# Side-chain replacements in a minibinder against a YdcF family protein

The target was a YdcF family protein from Bacteroidota.

Target sequence: MKNIIIILGSPNSSKGRLSKIAIGRAKKCLEIFNPAKDMILCTGGFGLHFNISKQPHADHLKRYLINNGILENCILPFANSSNTVEDATKAKEILLIYEAKEATIITTIYHLKRVQLIFDEILAGIEKKYFGVPNNMSEKSILKFEKHEINAIEGILRDGLYY

Starting binder sequence: KKIKKIIKDIILLILLIIIDIIVDIIVDVVVVLILQKSQQQQKQQQPTTPKTKQQTKQEIEEVIEVAEEVQAELEQEVREKLID

Structure prediction before any mutation:
């Protein structure tokens, strides 16, 4: 396998129902996935503000992909992360095990800048492509997410990453 | 401050649990009503064609689907209000 598609997780309901954000990212993966070249890494575990269901978020993503035609053997063991930095560090561990040299990271436009900052540093030495899918959310939600991203990016630029 | 974050986290958890319980109760009540209506139609031998088992199953599945959509929307609103 030459390329690993990394789908970054997003909050799901307490029953494991994927958000519109998560579905948008998963649909991008379905669009670009090539079984001859790609394996899929789903990220996301548990967290009060993220996923309190019985299964890790990555498992809900995996189920969605399988229900939409992805073979189970194309999906790697989960990165059971609780934040974006852990998404990258746990993905790095898996990429090393599978000896991947290329990664494609799928997120949403509002999050793309911070994802690039984190993954460019933690996955240095791996060829990376980034997709930021459209924000499929209300204008009010977009403003809240963007404010959080600005503050978090400022923190990274000021203090660096800790991992 | 850490105390404020702890209080908000506890409130969030409690609200998510309450929403889950209320939604489950509502679904259970609606499913029981659907099943009672189907059973009553069979006993009364009504002149109209009664619902099939498949139609009753589809109604229950639709209730569950709608309830999960509503629950996911409510949970998202609660998270957005309690996150800084």
């Amino acid at each position: 396998m030459k390329n690993i598609i990394i789908i970054l997780g997003s909050p799901n309901s307490s029953k494991g129902r994927l958000s519109k954000i998560a579905i948008g990212r998963a649909k991008k993966c379905l669009e670009i996935f090539n079984p001859a070249k790609d394996m899929i890494l789903c990220t996301g575990g548990f967290g009060l503000h993220f996923n309190i269901s019985k299964q890790p978020h990555a498992d809900h993503l995996k189920r969605y992909l399988i229900n939409n035609g992805i073979l189970e053997n194309c999906i790697l063991p989960f990165a059971n992360s609780s934040n974006t930095v852990e998404d990258a560090t746990k993905a790095k561990e898996i990429l090393l095990i599978y000896e991947a040299k290329e990664a494609t990271i799928i997120t949403t436009i509002y999050h793309l800048k911070r994802v690039q900052l984190i993954f460019d540093e933690i996955l240095a030495g791996i060829e990376k492509k980034y997709f930021g899918v459209p924000n499929n959310m209300s204008e009010k939600s977009i403003l809240k997410f963007e404010k959080h991203e600005i503050n978090a990016i400022e923190g990274i630029l000021r203090d660096g990453l800790y991992y | 401050k850490k105390i404020k974050k702890i209080i908000k986290d506890i409130i969030l958890l409690i609200l998510l649990i309450i929403i889950d319980i209320i939604v489950d109760i509502i679904v259970d009540v609606v499913v029981v009503l659907i099943l009672q209506k189907s059973q009553q139609q069979q006993k009364q031998q009504q002149p109209t064609t009664p619902k099939t088992k498949q139609q009753t199953k589809q109604e229950i599945e639709e209730v569950i689907e709608v309830a999960e959509e509503v629950q996911a929307e409510l949970e998202q609103e609660v998270r957005e209000k309690l996150i800084d």

Every structure and every effect on binding described here came from computation, not experiment.

## 1. Serine in place of Asp9

Asp9, in the binder's first helix, lay against target Leu48 and hydrogen-bonded to target His49. With serine there, predicted binding was much weaker, and the starting design remained the incumbent. The mutant could not be placed reliably on the target. Serine may have lacked the reach or charge that this site needed.

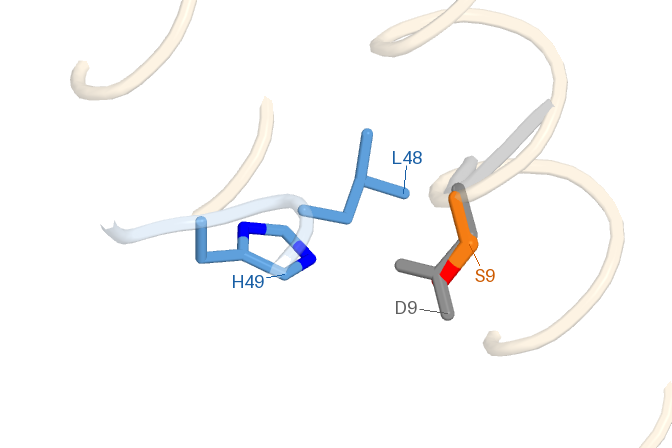
Serine (orange) in place of binder Asp9 (gray), overlaid on the earlier design's pose, with target Leu48 and His49 in blue. These views use one predicted model apiece and draw its polar contacts as dashes; only those that persist from model to model count as bonds in the text.

## 2. Glutamine in place of Glu59, aspartate in place of Glu65

In the binder's second helix, Glu59 had no lasting contact with the target, while Glu65 formed a salt bridge with target Arg17. Predicted binding improved, and this mutant became the incumbent.

Gln59 also stayed clear of the target, and Asp65 kept the bridge. Binder Glu68 gained packing against target Arg17, as did binder Gln76 against target Pro11, while binder Glu68 and Gln71 stopped packing against target Lys15. The shorter acid may have seated the helix better, though this mutant alone could not separate the two replacements.

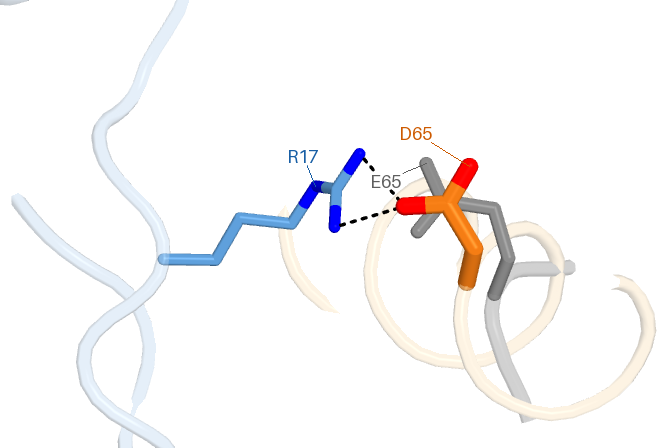
Aspartate in place of binder Glu65, with target Arg17.

## 3. Glutamine in place of Glu75, alanine in place of Glu80

Glu75, in the binder's second helix, rested against target Ser13 and Ser14, hydrogen-bonding to the latter's backbone and side chain. Binder Glu80 touched target Ser141 and Phe145 and hydrogen-bonded to that serine. Together the replacements greatly reduced predicted binding, and both were dropped. No dependable bound arrangement emerged. Losing either carboxylate could have disrupted hydrogen bonding to the target's serines.

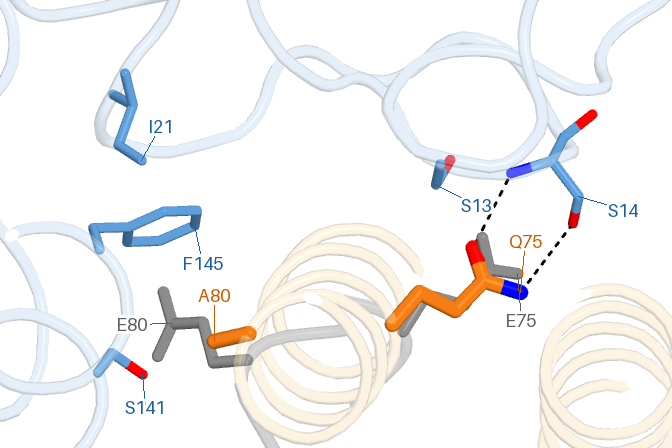
Glutamine and alanine in place of binder Glu75 and Glu80, with target Ser13, Ser14, Ile21, Ser141 and Phe145.

## 4. Threonine in place of Leu13, serine in place of Asp20

Along the binder's first helix, Leu13 met target Leu48 and Asp20 formed a salt bridge with target Lys15. Predicted binding was far weaker, so the incumbent stood. The mutant's position on the target was uncertain. It had given up both hydrophobic surface and a negative charge, and either loss might have been responsible.

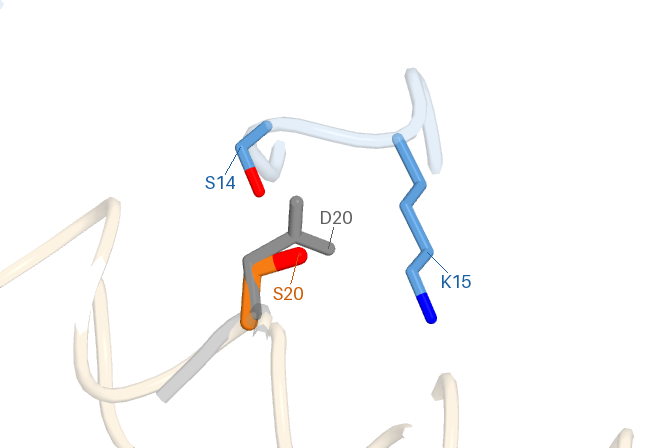
Serine in place of binder Asp20, with target Ser14 and Lys15.

## 5. Phenylalanine in place of Gln76

Gln76, in the binder's second helix, leaned on target Pro11. Phenylalanine left predicted binding essentially unchanged and was not kept. The ring reached target Ile21 and Phe145 as well as Pro11. Binder Arg79 added a hydrogen bond to the backbone of target Leu48, and binder Glu80 met target Lys144. Why the broader contact brought no benefit was unclear.

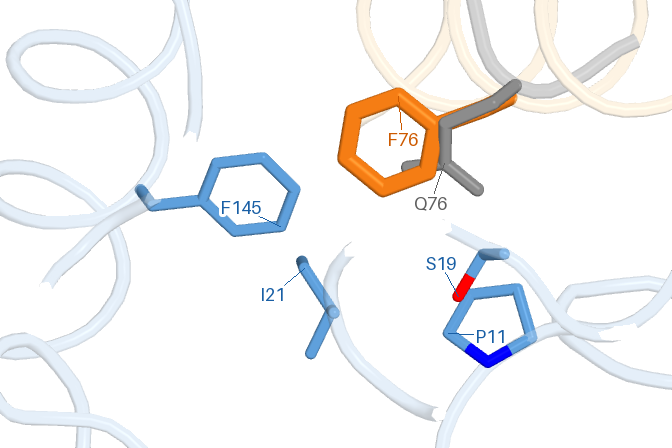
Phenylalanine in place of binder Gln76, with target Pro11, Ser19, Ile21 and Phe145.

## 6. Threonine in place of Asp9

In the incumbent, Asp9 still touched target Leu48 and hydrogen-bonded to target His49. Threonine sharply reduced predicted binding, and aspartate stayed. As with serine, the complex could not be modelled with confidence, suggesting that a small, neutral hydroxyl side chain was a poor substitute for the carboxylate.

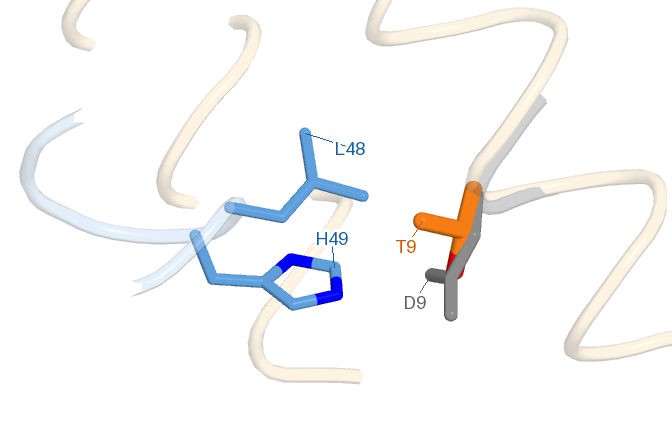
Threonine in place of binder Asp9, overlaid on the earlier design's pose, with target Leu48 and His49.

## 7. Glutamate in place of Asp65

Binder Asp65 was salt-bridged to target Arg17, and this replacement restored the original residue while retaining binder Gln59. Predicted binding was weaker, so Asp65 was kept.

Glutamate still made the bridge, but binder Glu68 lost both its packing and its salt bridge with target Arg17, and binder Gln76 left target Pro11. This isolated a benefit from aspartate, whose shorter side chain probably let other residues on the helix engage the target.

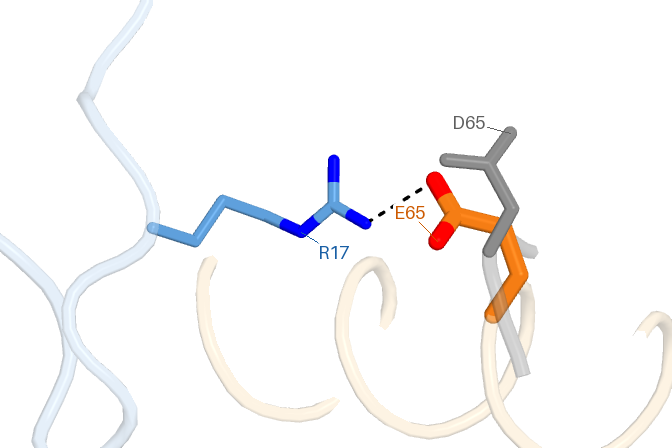
Glutamate in place of binder Asp65, with target Arg17.

## 8. Phenylalanine in place of Leu82

Leu82, at the end of the binder's second helix, made no consistent contact with the target. Phenylalanine gave stronger predicted binding and was carried forward.

The ring only grazed target His49. Binder Arg79 gained a hydrogen bond to the backbone of target Leu48, while binder Lys81 came near the like-charged target Lys140. The benefit may have been indirect, but the contacts did not fully explain it, since the same hydrogen bond had appeared in mutant 5 without a gain.

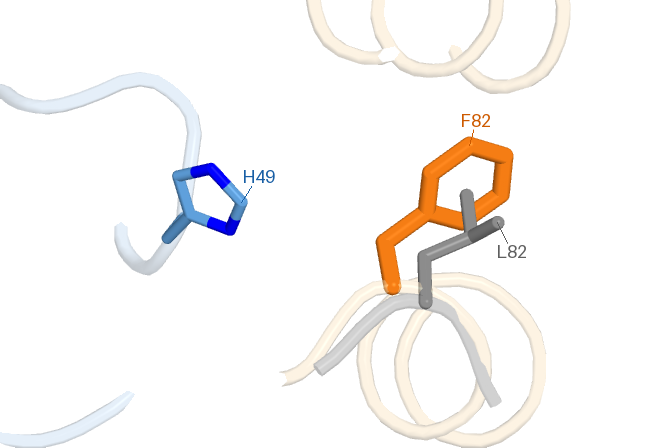
Phenylalanine in place of binder Leu82, with target His49.

## 9. Lysine in place of Leu12

Leu12, in the binder's first helix, nestled against target Leu48 and His49. Predicted binding fell steeply with lysine, which was discarded. The mutant had no well-defined placement on the target. A flexible, charged side chain was probably ill suited to covering the nonpolar surface of target Leu48.

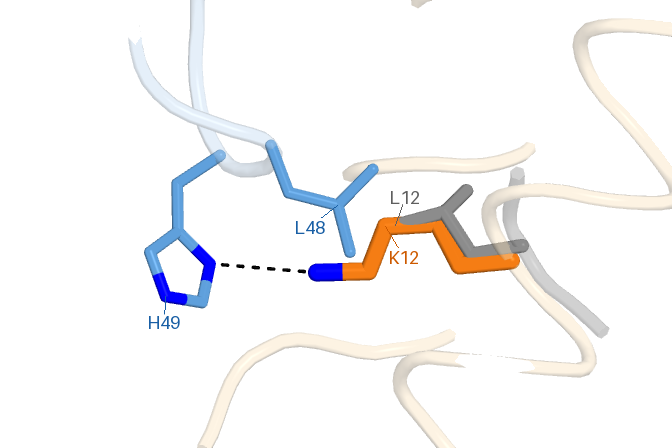
Lysine in place of binder Leu12, with target Leu48 and His49.

## 10. Valine in place of Ala72

Ala72, in the binder's second helix, touched only target Arg17. With valine, predicted binding was stronger, making this mutant the incumbent.

Val72 contacted target Ser13 and Ser19 as well as Arg17. Binder Glu69 picked up a salt bridge with target Arg17, and binder Gln71 packed against target Lys15 again. The larger side chain likely filled space along the target loop that alanine had left open. Binder Asp9 lost its hydrogen bond to target His49, so that bond alone probably did not account for the value of aspartate there.

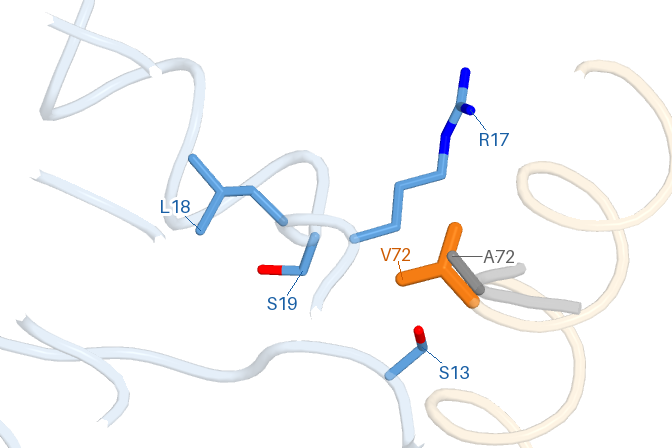
Valine in place of binder Ala72, with target Ser13, Arg17, Leu18 and Ser19.

## 11. Tyrosine in place of Asp65, lysine in place of Arg79

Binder Asp65 paired with target Arg17. Farther along the same helix, Arg79 hydrogen-bonded to the backbones of target Asn12, Leu48 and His49 and lay against target His49 and Phe50. Predicted binding was greatly reduced, and neither replacement was retained.

No trustworthy model of the complex resulted. Tyrosine could not supply the salt bridge, and lysine lacked arginine's broad, flat array of hydrogen-bond donors. Either change could have caused the decline.

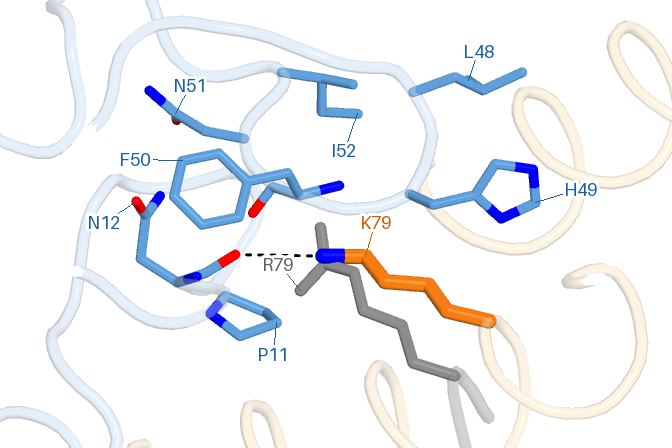
Lysine in place of binder Arg79, with target Pro11, Asn12, Leu48, His49, Phe50, Asn51 and Ile52.

## 12. Leucine in place of Ile83

Ile83, in the binder's terminal loop, sat against target Phe145 and His148. Predicted binding was about the same with leucine, and the incumbent was retained. Leu83 kept target Phe145 and traded His148 for Lys144, apparently an even exchange between similarly sized hydrophobic side chains.

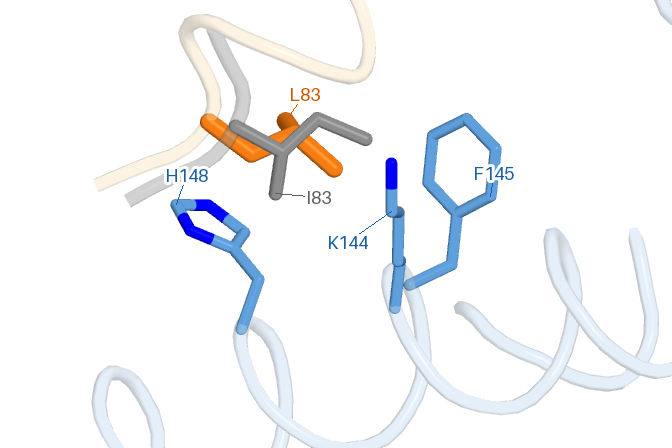
Leucine in place of binder Ile83, with target Lys144, Phe145 and His148.

## 13. Arginine in place of Lys81

Lys81, late in the binder's second helix, only brushed target Lys144. Arginine made no appreciable difference to predicted binding and was not adopted. Its contact was just as marginal, so swapping one positive side chain for another probably changed little at the interface.

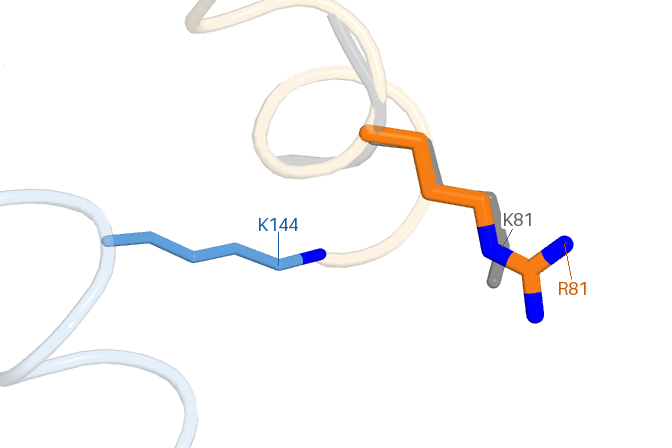
Arginine in place of binder Lys81, with target Lys144.

## 14. Threonine in place of Glu75

Binder Glu75 lay against target Ser13 and Ser14 and hydrogen-bonded to the backbone and side chain of Ser14. Threonine made predicted binding much weaker, and glutamate stayed.

Thr75 had no persistent target contact. Binder Asp20 and Gln71 formed hydrogen bonds to target Ser14, but binder Asp20, Gln71 and Val72 lost packing against target Ser14, Lys15 and Ser13, respectively. Glutamate's reach and charge together seemed important for holding this loop.

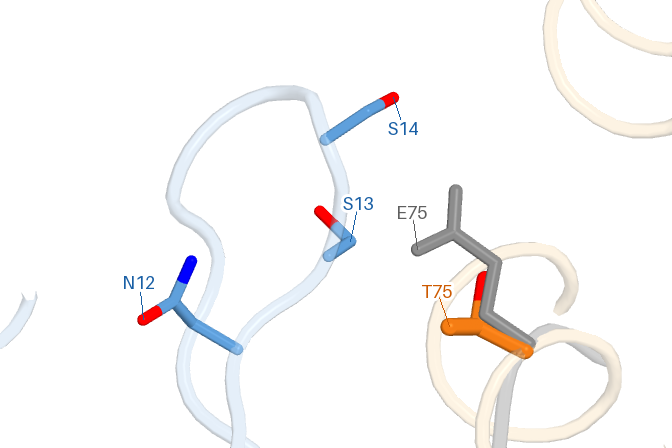
Threonine in place of binder Glu75, with target Asn12, Ser13 and Ser14.

## 15. Tyrosine in place of Glu69

Glu69, in the binder's second helix, formed a salt bridge with target Arg17. Predicted binding was reduced with tyrosine, leaving the incumbent in place. The ring merely skimmed target Arg17 and Lys20, which probably did not repay the loss of negative charge beside these basic residues.

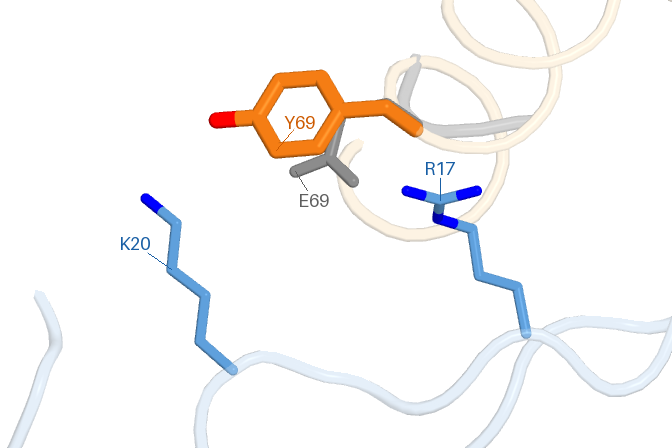
Tyrosine in place of binder Glu69, with target Arg17 and Lys20.

## 16. Lysine in place of Glu69, glutamate in place of Val72

Binder Glu69 paired with target Arg17, while binder Val72 touched target Ser13, Arg17 and Ser19. Predicted binding was roughly unchanged, and the pair was not carried forward.

Lys69 lay against target Arg17, and Glu72 kept valine's contacts while adding target Leu18. Binder Glu68 lost its packing and salt bridge with target Arg17, whereas binder Asp9 regained its hydrogen bond to target His49. The extra reach and charge of Glu72 may have offset the lost bridges, but the separate effects were unresolved.

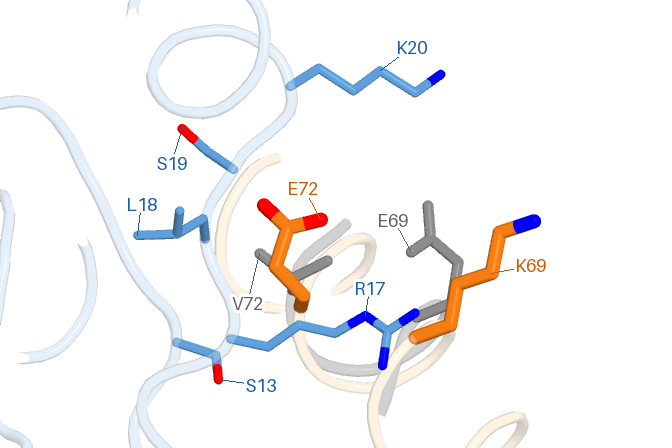
Lysine and glutamate in place of binder Glu69 and Val72, with target Ser13, Arg17, Leu18, Ser19 and Lys20.

## 17. Serine in place of Leu12

Binder Leu12 still rested on target Leu48 and His49. Serine weakened predicted binding and was set aside. It scarcely reached Leu48 and no longer met His49. Binder Asp20 also lost its packing against target Ser14, and binder Glu69 its bridge to target Arg17. Together with the lysine result, this suggested a need for hydrophobic bulk at the position.

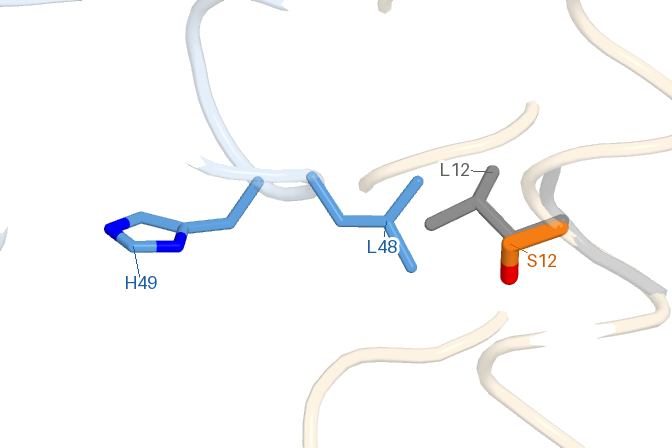
Serine in place of binder Leu12, with target Leu48 and His49.

## The final design and what the predictions favored

The best design was mutant 10, carrying glutamine in place of Glu59, aspartate in place of Glu65, valine in place of Ala72 and phenylalanine in place of Leu82. Its predicted binding was much stronger than that of the starting design, and its interface was modelled with confidence.

Final binder sequence: KKIKKIIKDIILLILLIIIDIIVDIIVDVVVVLILQKSQQQQKQQQPTTPKTKQQTKQQIEEVIDVAEEVQVELEQEVREKFID

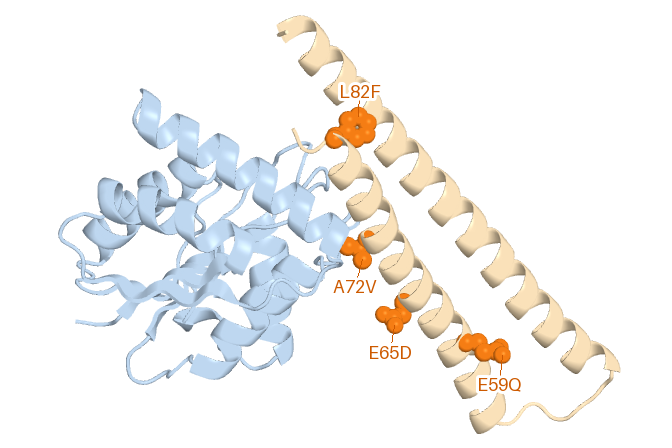
The whole final complex, with the target pale blue, the binder pale orange and side chains that differ from the start as orange spheres.

Along the target loop from Ser13 to Ser19, the predictions favored acidic binder side chains of suitable length. Glu75 held target Ser14, and Asp20 and Asp24 paired with target Lys15. Binder Asp65, Glu68 and Glu69 surrounded target Arg17, with aspartate preferred to glutamate at position 65. At binder position 72, valine suited the loop better than alanine.

At the target loop from Leu48 to Ile52, the predictions favored keeping binder Asp9 and a hydrophobic Leu12, with binder Leu13 and Leu16 supplying further nonpolar contact. Binder Arg79 linked both target loops through their backbones, although, like Leu13, Asp20 and Glu80, it was never replaced alone. Phenylalanine was preferred to leucine at binder position 82 despite little direct contact.

Binder Glu80 and Ile83 met the target helix around Phe145. Conservative replacements at binder positions 81 and 83 were tolerated without gain, as was an aromatic ring at 76. The predictions argued against small hydroxyl side chains at binder positions 9, 12 and 75, lysine at 12 and tyrosine at 69.